The target is Cell wall mannoprotein 1 from Eurotiales, possibly a single domain of it: MLPNTVTALVLSFSLVAAGPIVKRSVLTDLTTIGNDLTTLQKDITGWDGSVLSAIPLLGDVTNVENAIKTAINDTDASAPFGASDSTSVTNEVLTLEPQITTTLNDLVQKEPQVAAIGYTSQVQSSLTTLKNLTDQLTSALESKATSSDASTIANATTSIDAAFSSAIAAF

The starting design is a 66-residue minibinder: SEEIFKKIKQFAERLEAALKEGKLTPKQRKDAFGILAKAYKAYQKGDDSPEEVKELFSKFFKVLNQ

Co-folded model of the target and the binder:
């Protein structure tokens, strides 16, 4: 029995049906990433180089990783963004860009303290993981955004990737 | 969960003391901090069953006493 257009359309329609609710979830997910980055940055800046004060940093990195994974999953499940949603998402990426680059720069300034407790390899590995997740997220956002907004996100991604590469090299 | 966090804090203080003694190998430093990171992650997720946390802290002491 040959598959017909109606059968294929039903399967496609089922996959798209979850999209509208997920759009609002994507913007919330990006806001969560920003809040988790703020916490991470504050804890990096306040870190005195001790193991005790490094414990919150371990949790902060995990929270950022999980927030990015949630954003990737919700973006992948979303229908393409309408123009207004695409603008809102793009504006949030433009807010995240300096948060990410400033946090990475603050971490690089702590490299002597990281080296003193013997954890440079572990920091480098975490940065590589975060870079990979961030690239997956921005690629997913680009695939759902308008063509113009996708270009803006791609430019922000270039800046973010440069900051990640520089930070990874410092460890 | 507050009790579990207090134990995580105690073991972080023990790791710091051991680092100051200068007797830990690079592998011991990595493994000990990795166990603390795993325990903290379980604590945050609410997956901090007493048995799993107790096993992690047992491994922590074994790493420090290698």
């Amino acid at each position: 029995m040959l598959p017909n257009t109606v059968t294929a359309l039903v399967l496609s329609f089922s996959l798209v049906a979850a999209g509208p609710i997920v759009k609002r979830s994507v913007l919330t997910d990006l806001t969560t990433i920003g809040n988790d980055l703020t916490t991470l940055q504050k804890d990096i800046t306040g870190w005195d180089g001790s193991v005790l004060s490094a414990i919150p940093l371990l949790g902060d990195v995990t929270n950022v990783e999980n927030a990015i994974k949630t954003a990737i999953n919700d973006t992948d499940a979303s229908a393409p963004f309408g123009a207004s949603d695409s603008t809102s998402v793009t504006n949030e990426v433009l807010t995240l860009e300096p948060q990410i680059t400033t946090t990475l720069n603050d971490l690089v300034q702590k490299e002597p303290q990281v080296a003193a407790i013997g954890y440079t390899s572990q920091v480098q590995s975490s940065l590589t993981t975060l870079k990979n997740l961030t690239d997956q997220l921005t690629s997913a956002l680009e695939s759902k955004a308008t063509s113009s907004d996708a270009s803006t996100i791609a430019n922000a991604t270039t800046s973010i990737d440069a900051a990640f590469s520089s930070a990874i090299a410092a460890f | 969960s507050e009790e579990i966090f207090k134990k995580i804090k105690q073991f972080a203080e023990r790791l710091e003391a051991a680092l100051k003694e200068g007797k830990l190998t690079p592998k011991q430093r990595k493994d000990a901090f990795g166990i603390l990171a795993k325990a903290y992650k379980a604590y945050q997720k609410g997956d901090d069953s007493p048995e799993e946390v107790k096993e992690l802290f047992s491994k922590f002491f074994k790493v420090l006493n290698q």

All structures and changes in binding described here are computed predictions, and none is confirmed by measurement.

What happens when the binder's first helix receives E16T+E21Q? The pair is expected to hurt, and the starting design remains the running best. E16 lies against the target's S50 and V51, while E21 has no lasting contact. The variant cannot be placed on the target reliably. Losing the reach of E16 is a plausible cause, but this round cannot separate the substitutions.

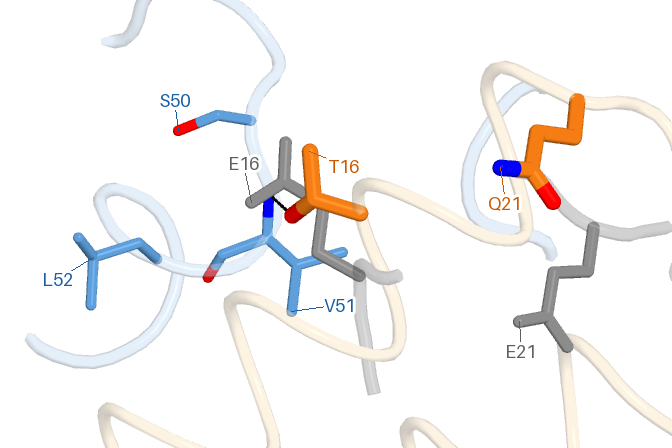
E16T+E21Q near the target's S50, V51 and L52, with old side chains gray, new ones orange and target residues blue. Only one of the repeated predictions is pictured each time, with dashes for its possible hydrogen bonds; a bond that most other predictions lack is treated as absent in the text.

How does L19I, in the same helix, fare? Predicted affinity is higher, and the variant becomes the running best. L19 only grazes the target's V51 and I117, whereas I19 rests against I117 and Y119. Elsewhere, the binder's E16 gains a hydrogen bond to the backbone of target V51, and its F33 and L36 meet target I55. Isoleucine branches closer to the backbone than leucine, a shape that apparently suits this hydrophobic spot.

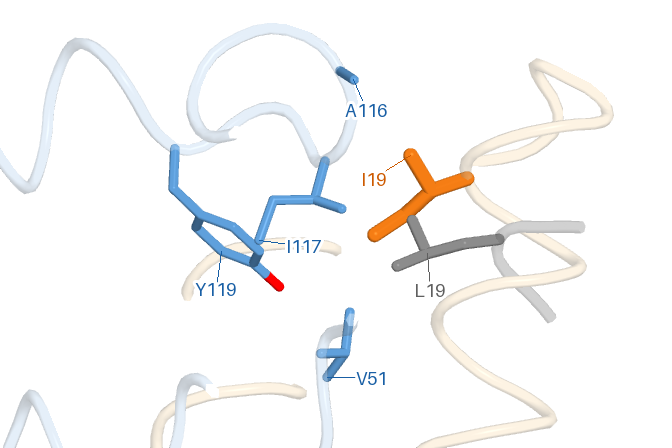
L19I with the target's V51, A116, I117 and Y119.

What does Y40W do in the binder's second helix? Predicted binding is about the same, so Y40 stays. Both rings lie on the target's I55 and P56, and the larger one finds no new partner. Contacts elsewhere rearrange, some forming with target V51 and I117 and others lapsing with S50 and Y119, to no net benefit.

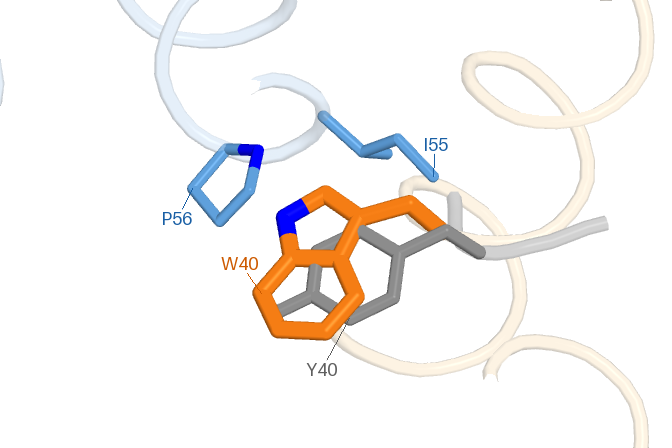
Y40W beside the target's I55 and P56.

What is the effect of E16F in the first helix? The variant is predicted to bind far worse and is set aside. In the running best, E16 touches the target's S50 and V51 and hydrogen-bonds to the V51 backbone. With F16, no trustworthy binding arrangement emerges. A phenyl ring cannot make that bond, and its rigid bulk may also fit poorly.

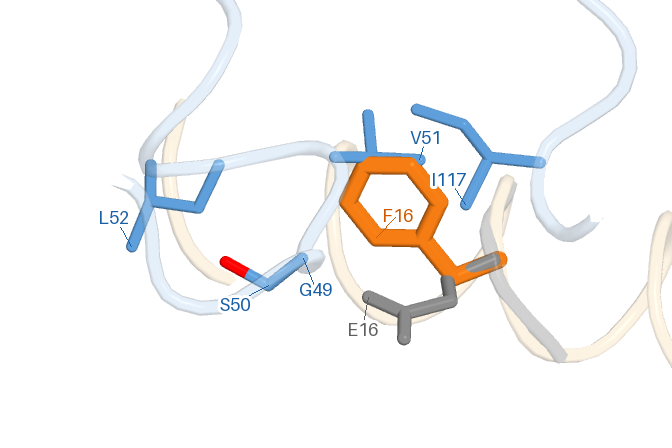
E16F overlaid on the earlier pose, near the target's S50, V51, L52 and I117.

How does the design respond to R29I in the second helix? The predicted effect is strongly positive, and I29 joins I19 in the running best. R29 hydrogen-bonds to the backbone of target G118, lies against Y119 and also bonds to Y119 through its own backbone. I29 simply sits against G118.

The binder's A12 now meets target V51 and its F33 meets I117, while contacts from its E16 to S50, I19 to Y119 and F33 to A54 disappear. The contacts alone do not explain so large a gain. A compact nonpolar group may cover the glycine more cheaply than a flexible, charged arginine that must shed water.

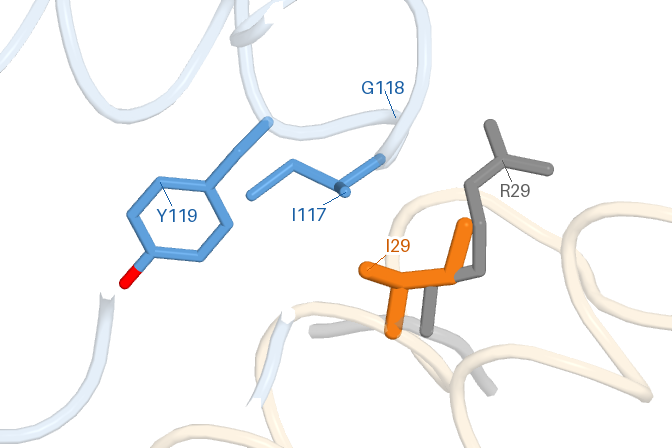
R29I with the target's I117, G118 and Y119.

What comes of L15Y+Y40I, which alters both of these helices? Predicted affinity is much lower, and neither substitution is kept. L15 normally leans on the target's V51, and Y40 covers I55 and P56, but the variant has no dependable docking position. Tyrosine may crowd the first site, or isoleucine may leave the second underfilled; the round cannot tell which.

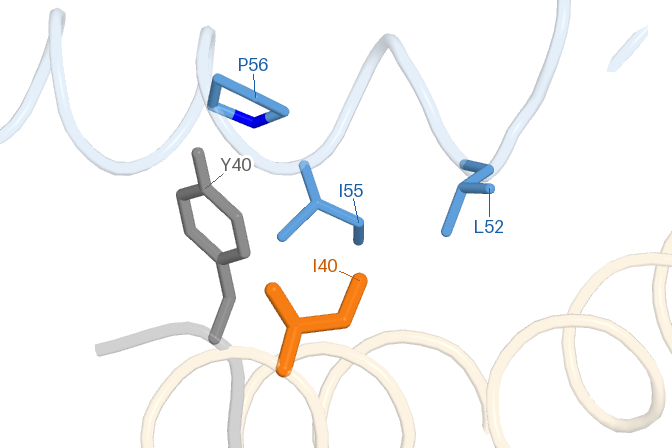
Y40I near the target's L52, I55 and P56.

How does K9R+L15M play out in the first helix? The pair makes little difference to predicted binding, and the running best stands. R9 lies along the target's L52 as K9 does, consistent with both having a long carbon stem and a charged tip. M15 only brushes target V51, where L15 makes firmer contact, and the binder's F5 picks up L52. These small shifts may offset each other.

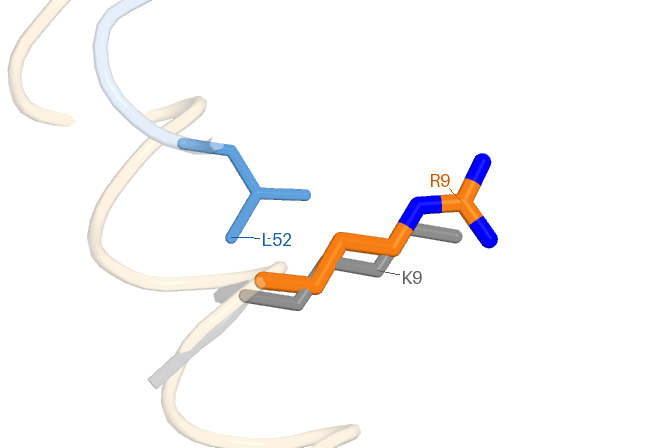
K9R next to the target's L52.

What follows from E16D, which shortens the side chain by one carbon? It is expected to hurt badly, so E16 stays. D16 still touches the target's V51, but it hydrogen-bonds to Y119 instead of the V51 backbone, and the binder shifts position. Its A12 loses target V51 and L52, and its L15 loses V51. New contacts from its F5, I19 and K20, to target L52, Y119 and the I117 backbone respectively, do not compensate. Since the charge is unchanged, glutamate's length seems to be what matters.

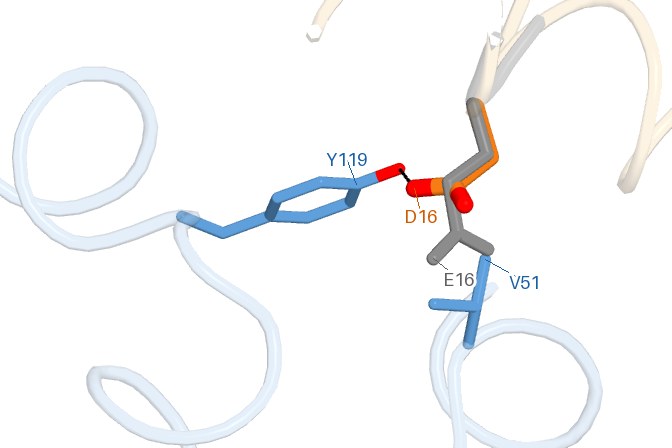
E16D with the target's V51 and Y119, the old binder overlaid on the new pose.

Where does I8V+L36W, spanning the first and second helices, leave the design? It is predicted to bind much worse, and both substitutions are dropped. I8 only skims the target's L52 and I55, while L36 sits against I55. The variant yields no credible complex. Tryptophan may be too large for the space at I55, although trimming I8 could also weaken the binder's own packing.

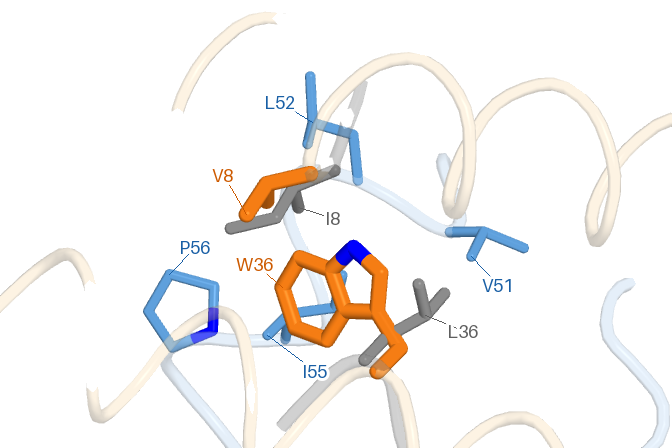
I8V+L36W overlaid on the earlier pose, near the target's V51, L52, I55 and P56.

What does A37D bring to the second helix? The predicted effect is neutral, and the running best keeps A37. Both residues touch the target's L58. A charge beside leucine might seem costly, but the carboxylate can perhaps stay in water while the base of the side chain makes the contact.

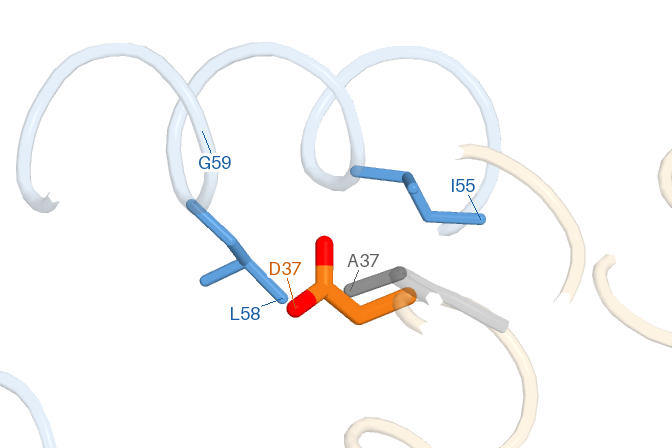
A37D near the target's I55, L58 and G59.

How does F33W, also in the second helix, compare with the running best? Predicted affinity is lower, and F33 is retained. Phenylalanine nestles among the target's V51, L58, I117 and Y119. Tryptophan trades L58 for I55 and adds a hydrogen bond to the I117 backbone. The binder's E16 regains target S50, but its L15 loses V51 and its K30 loses Q122. The larger ring seems to disturb a close fit by more than the new bond repays.

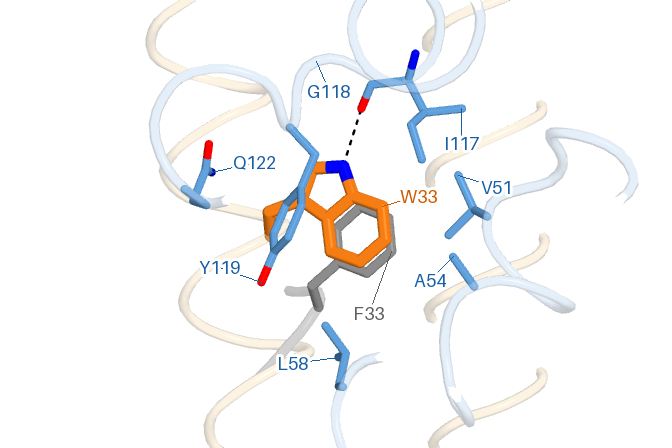
F33W among the target's V51, L58, I117 and Y119.

What about K62R, in the binder's third helix? Predicted affinity is essentially unchanged, and the substitution is not adopted. Neither residue makes sustained contact with the target, and the positive charge is preserved, so the interface has little reason to respond.

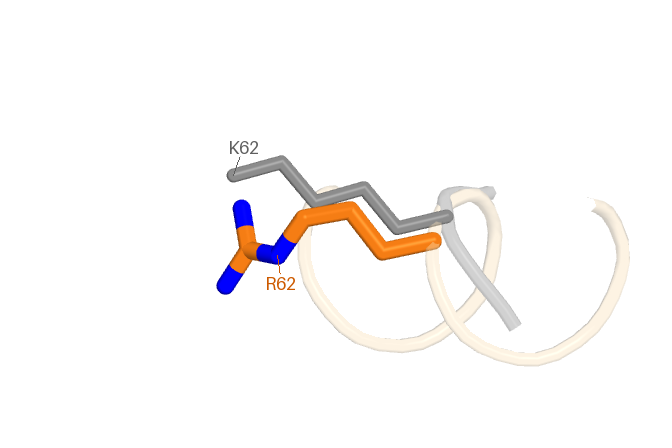
K62R, with no target residue close enough to be drawn.

What results from A37G in the second helix? The variant is predicted to bind about as well as the running best, which stays in place. Removing the methyl group loses the contact with target L58, leaving only a faint touch on I55. That methyl group apparently contributes little.

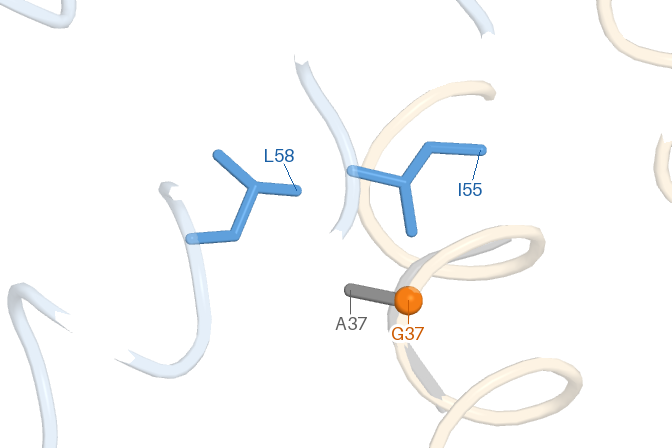
A37G beside the target's I55 and L58.

What does adding a hydroxyl through F33Y do? The predicted effect is negative, so phenylalanine stays. Y33 keeps the target's V51, L58 and Y119, but replaces packing against I117 with a hydrogen bond to its backbone. The binder's I29 also loses target G118. Tyrosine and tryptophan both make this backbone bond and both fare worse, suggesting that the site prefers a wholly nonpolar ring of phenylalanine's size.

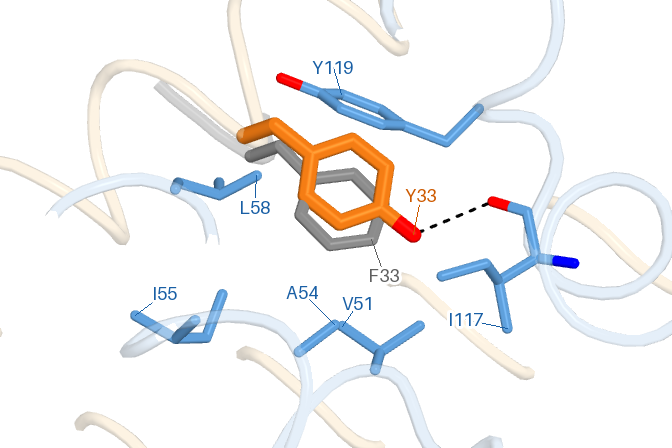
F33Y among the target's V51, L58, I117 and Y119.

How does the second helix take A37P? The substitution is expected to hurt and is discarded. P37 still touches the target's L58, but the binder's F33 loses L58 and its I29 loses G118. Proline lacks the amide hydrogen that would bond to residue 33 one turn earlier. Because aspartate and glycine are tolerated here, a distorted helix is the likely explanation.

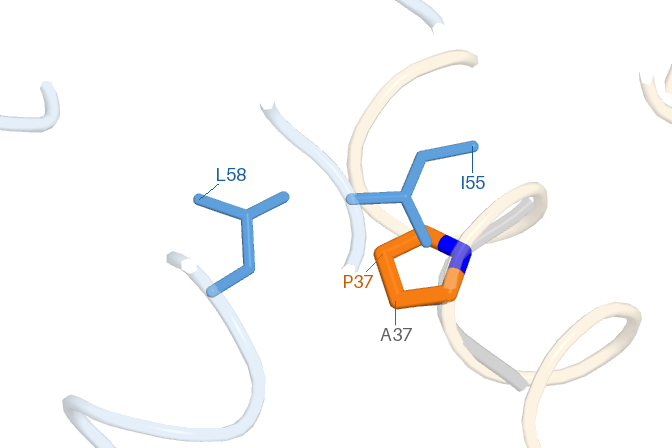
A37P beside the target's I55 and L58.

What happens with S49N+F57I, in a binder loop and the third helix? Predicted binding holds about level, and the running best is unchanged. Neither position engages the target in a lasting way before or after, and any change within the binder appears to leave its binding face intact.

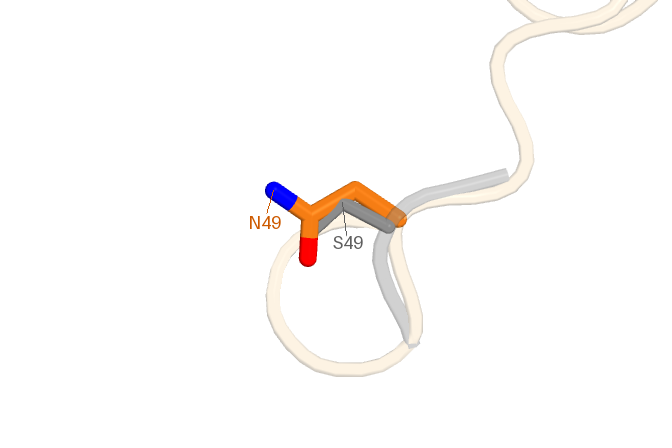
S49N, with no target residue near enough to be shown.

What is the result of I19Q in the first helix? Predicted affinity is far lower, and I19 stays. Isoleucine rests on the target's I117, whereas the glutamine variant has no convincing bound position. A polar amide is probably a poor partner for that hydrocarbon surface. Together with L19I, this suggests that both nonpolar character and shape count here.

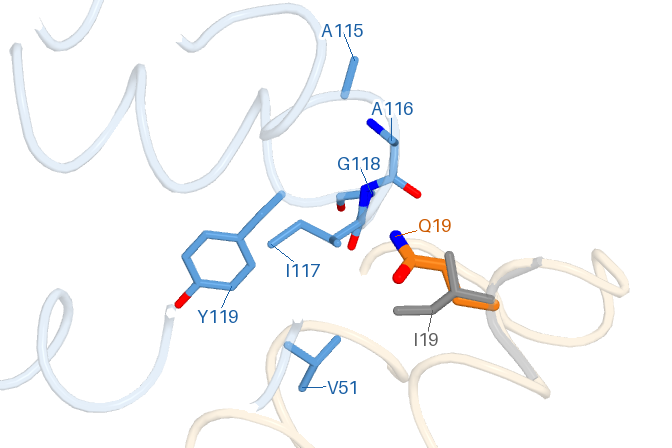
I19Q overlaid on the earlier pose, near the target's V51, I117 and Y119.

How does K9F+L15M fare in the same helix? The predicted effect is strongly negative, and the pair is left behind. F9 touches the target's L52 as K9 does, M15 again only brushes V51, and the binder's F33 gains target A54. Since L15M is tolerated alongside K9R, suspicion falls on F9, at least in combination with M15. The contacts do not explain the size of the loss.

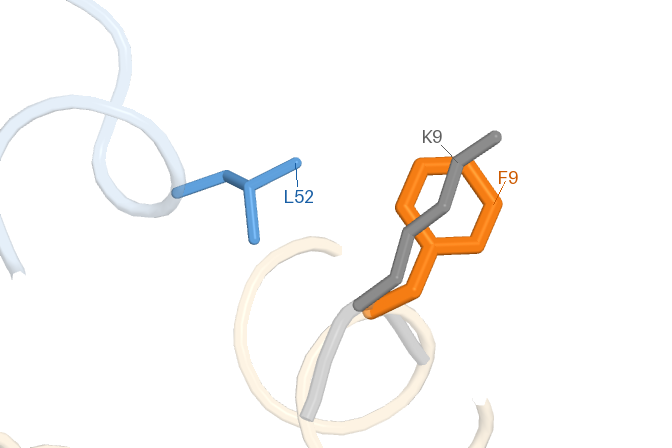
K9F next to the target's L52.

What does P26E+A37D do in the second helix? The variant is predicted to bind better and becomes the running best, keeping both substitutions. P26 has no consistent partner on the target, but E26 hydrogen-bonds to S121. D37 touches target L58, as alanine does. A37D alone is neutral on the same background, so P26E probably supplies the gain, plausibly by offering the serine hydroxyl a carboxylate.

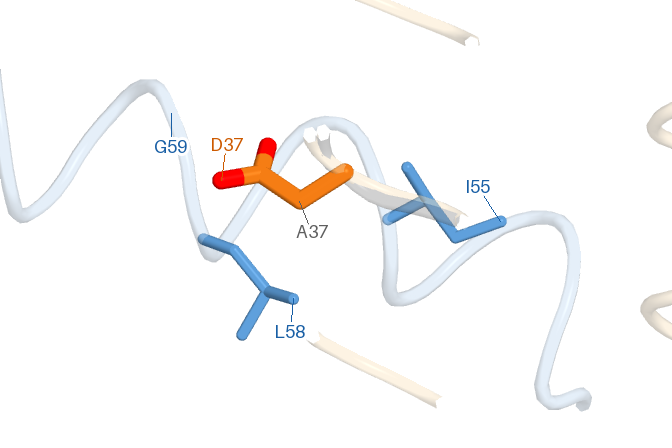
A37D with the target's I55, L58 and G59.

The best design overall carries L19I+P26E+R29I+A37D. It is predicted to bind far better than the starting design, and its interface is modelled with confidence.

Its sequence is: SEEIFKKIKQFAERLEAAIKEGKLTEKQIKDAFGILDKAYKAYQKGDDSPEEVKELFSKFFKVLNQ

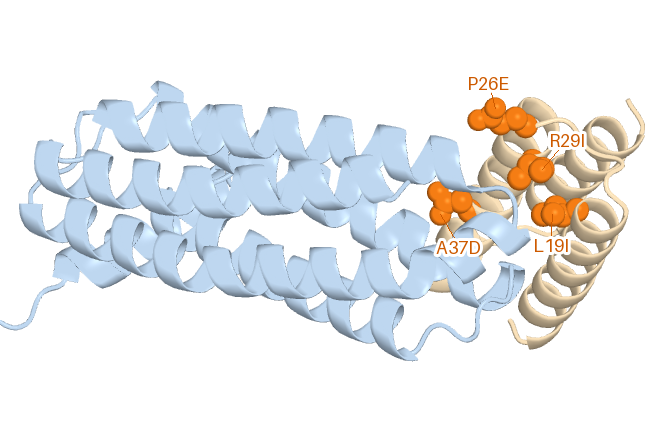
The whole final complex, with the target pale blue, the binder pale orange and side chains that differ from the start as orange spheres.

The predictions favor a binder whose first two helices cover the target's hydrophobic patch of V51, L52, I55, L58, I117 and Y119. At the center, binder position 33 does best with phenylalanine. Isoleucine suits position 19, against target I117, and position 29, against target G118. The binder's F5, K9 and A12 line target L52, its L15 meets V51, and its L36 and Y40 cover I55, though their individual contributions are not isolated. Position 40 also accepts tryptophan, and position 9 appears to accept arginine.

The favored polar contacts come from binder glutamates: E16 reaches the backbone of target V51, and E26 reaches target S121. Binder position 37 tolerates alanine, aspartate or glycine, and the substitutions tried at 49, 57 and 62, away from the interface, make little difference.

The predictions argue against a shorter or aromatic residue at binder position 16, a polar one at 19, a larger or more polar ring at 33, proline at 37 and probably phenylalanine at 9. They also disfavor L15Y+Y40I and I8V+L36W as pairs. On this target, a new hydrogen bond is not expected to help when it comes at the cost of close hydrophobic packing.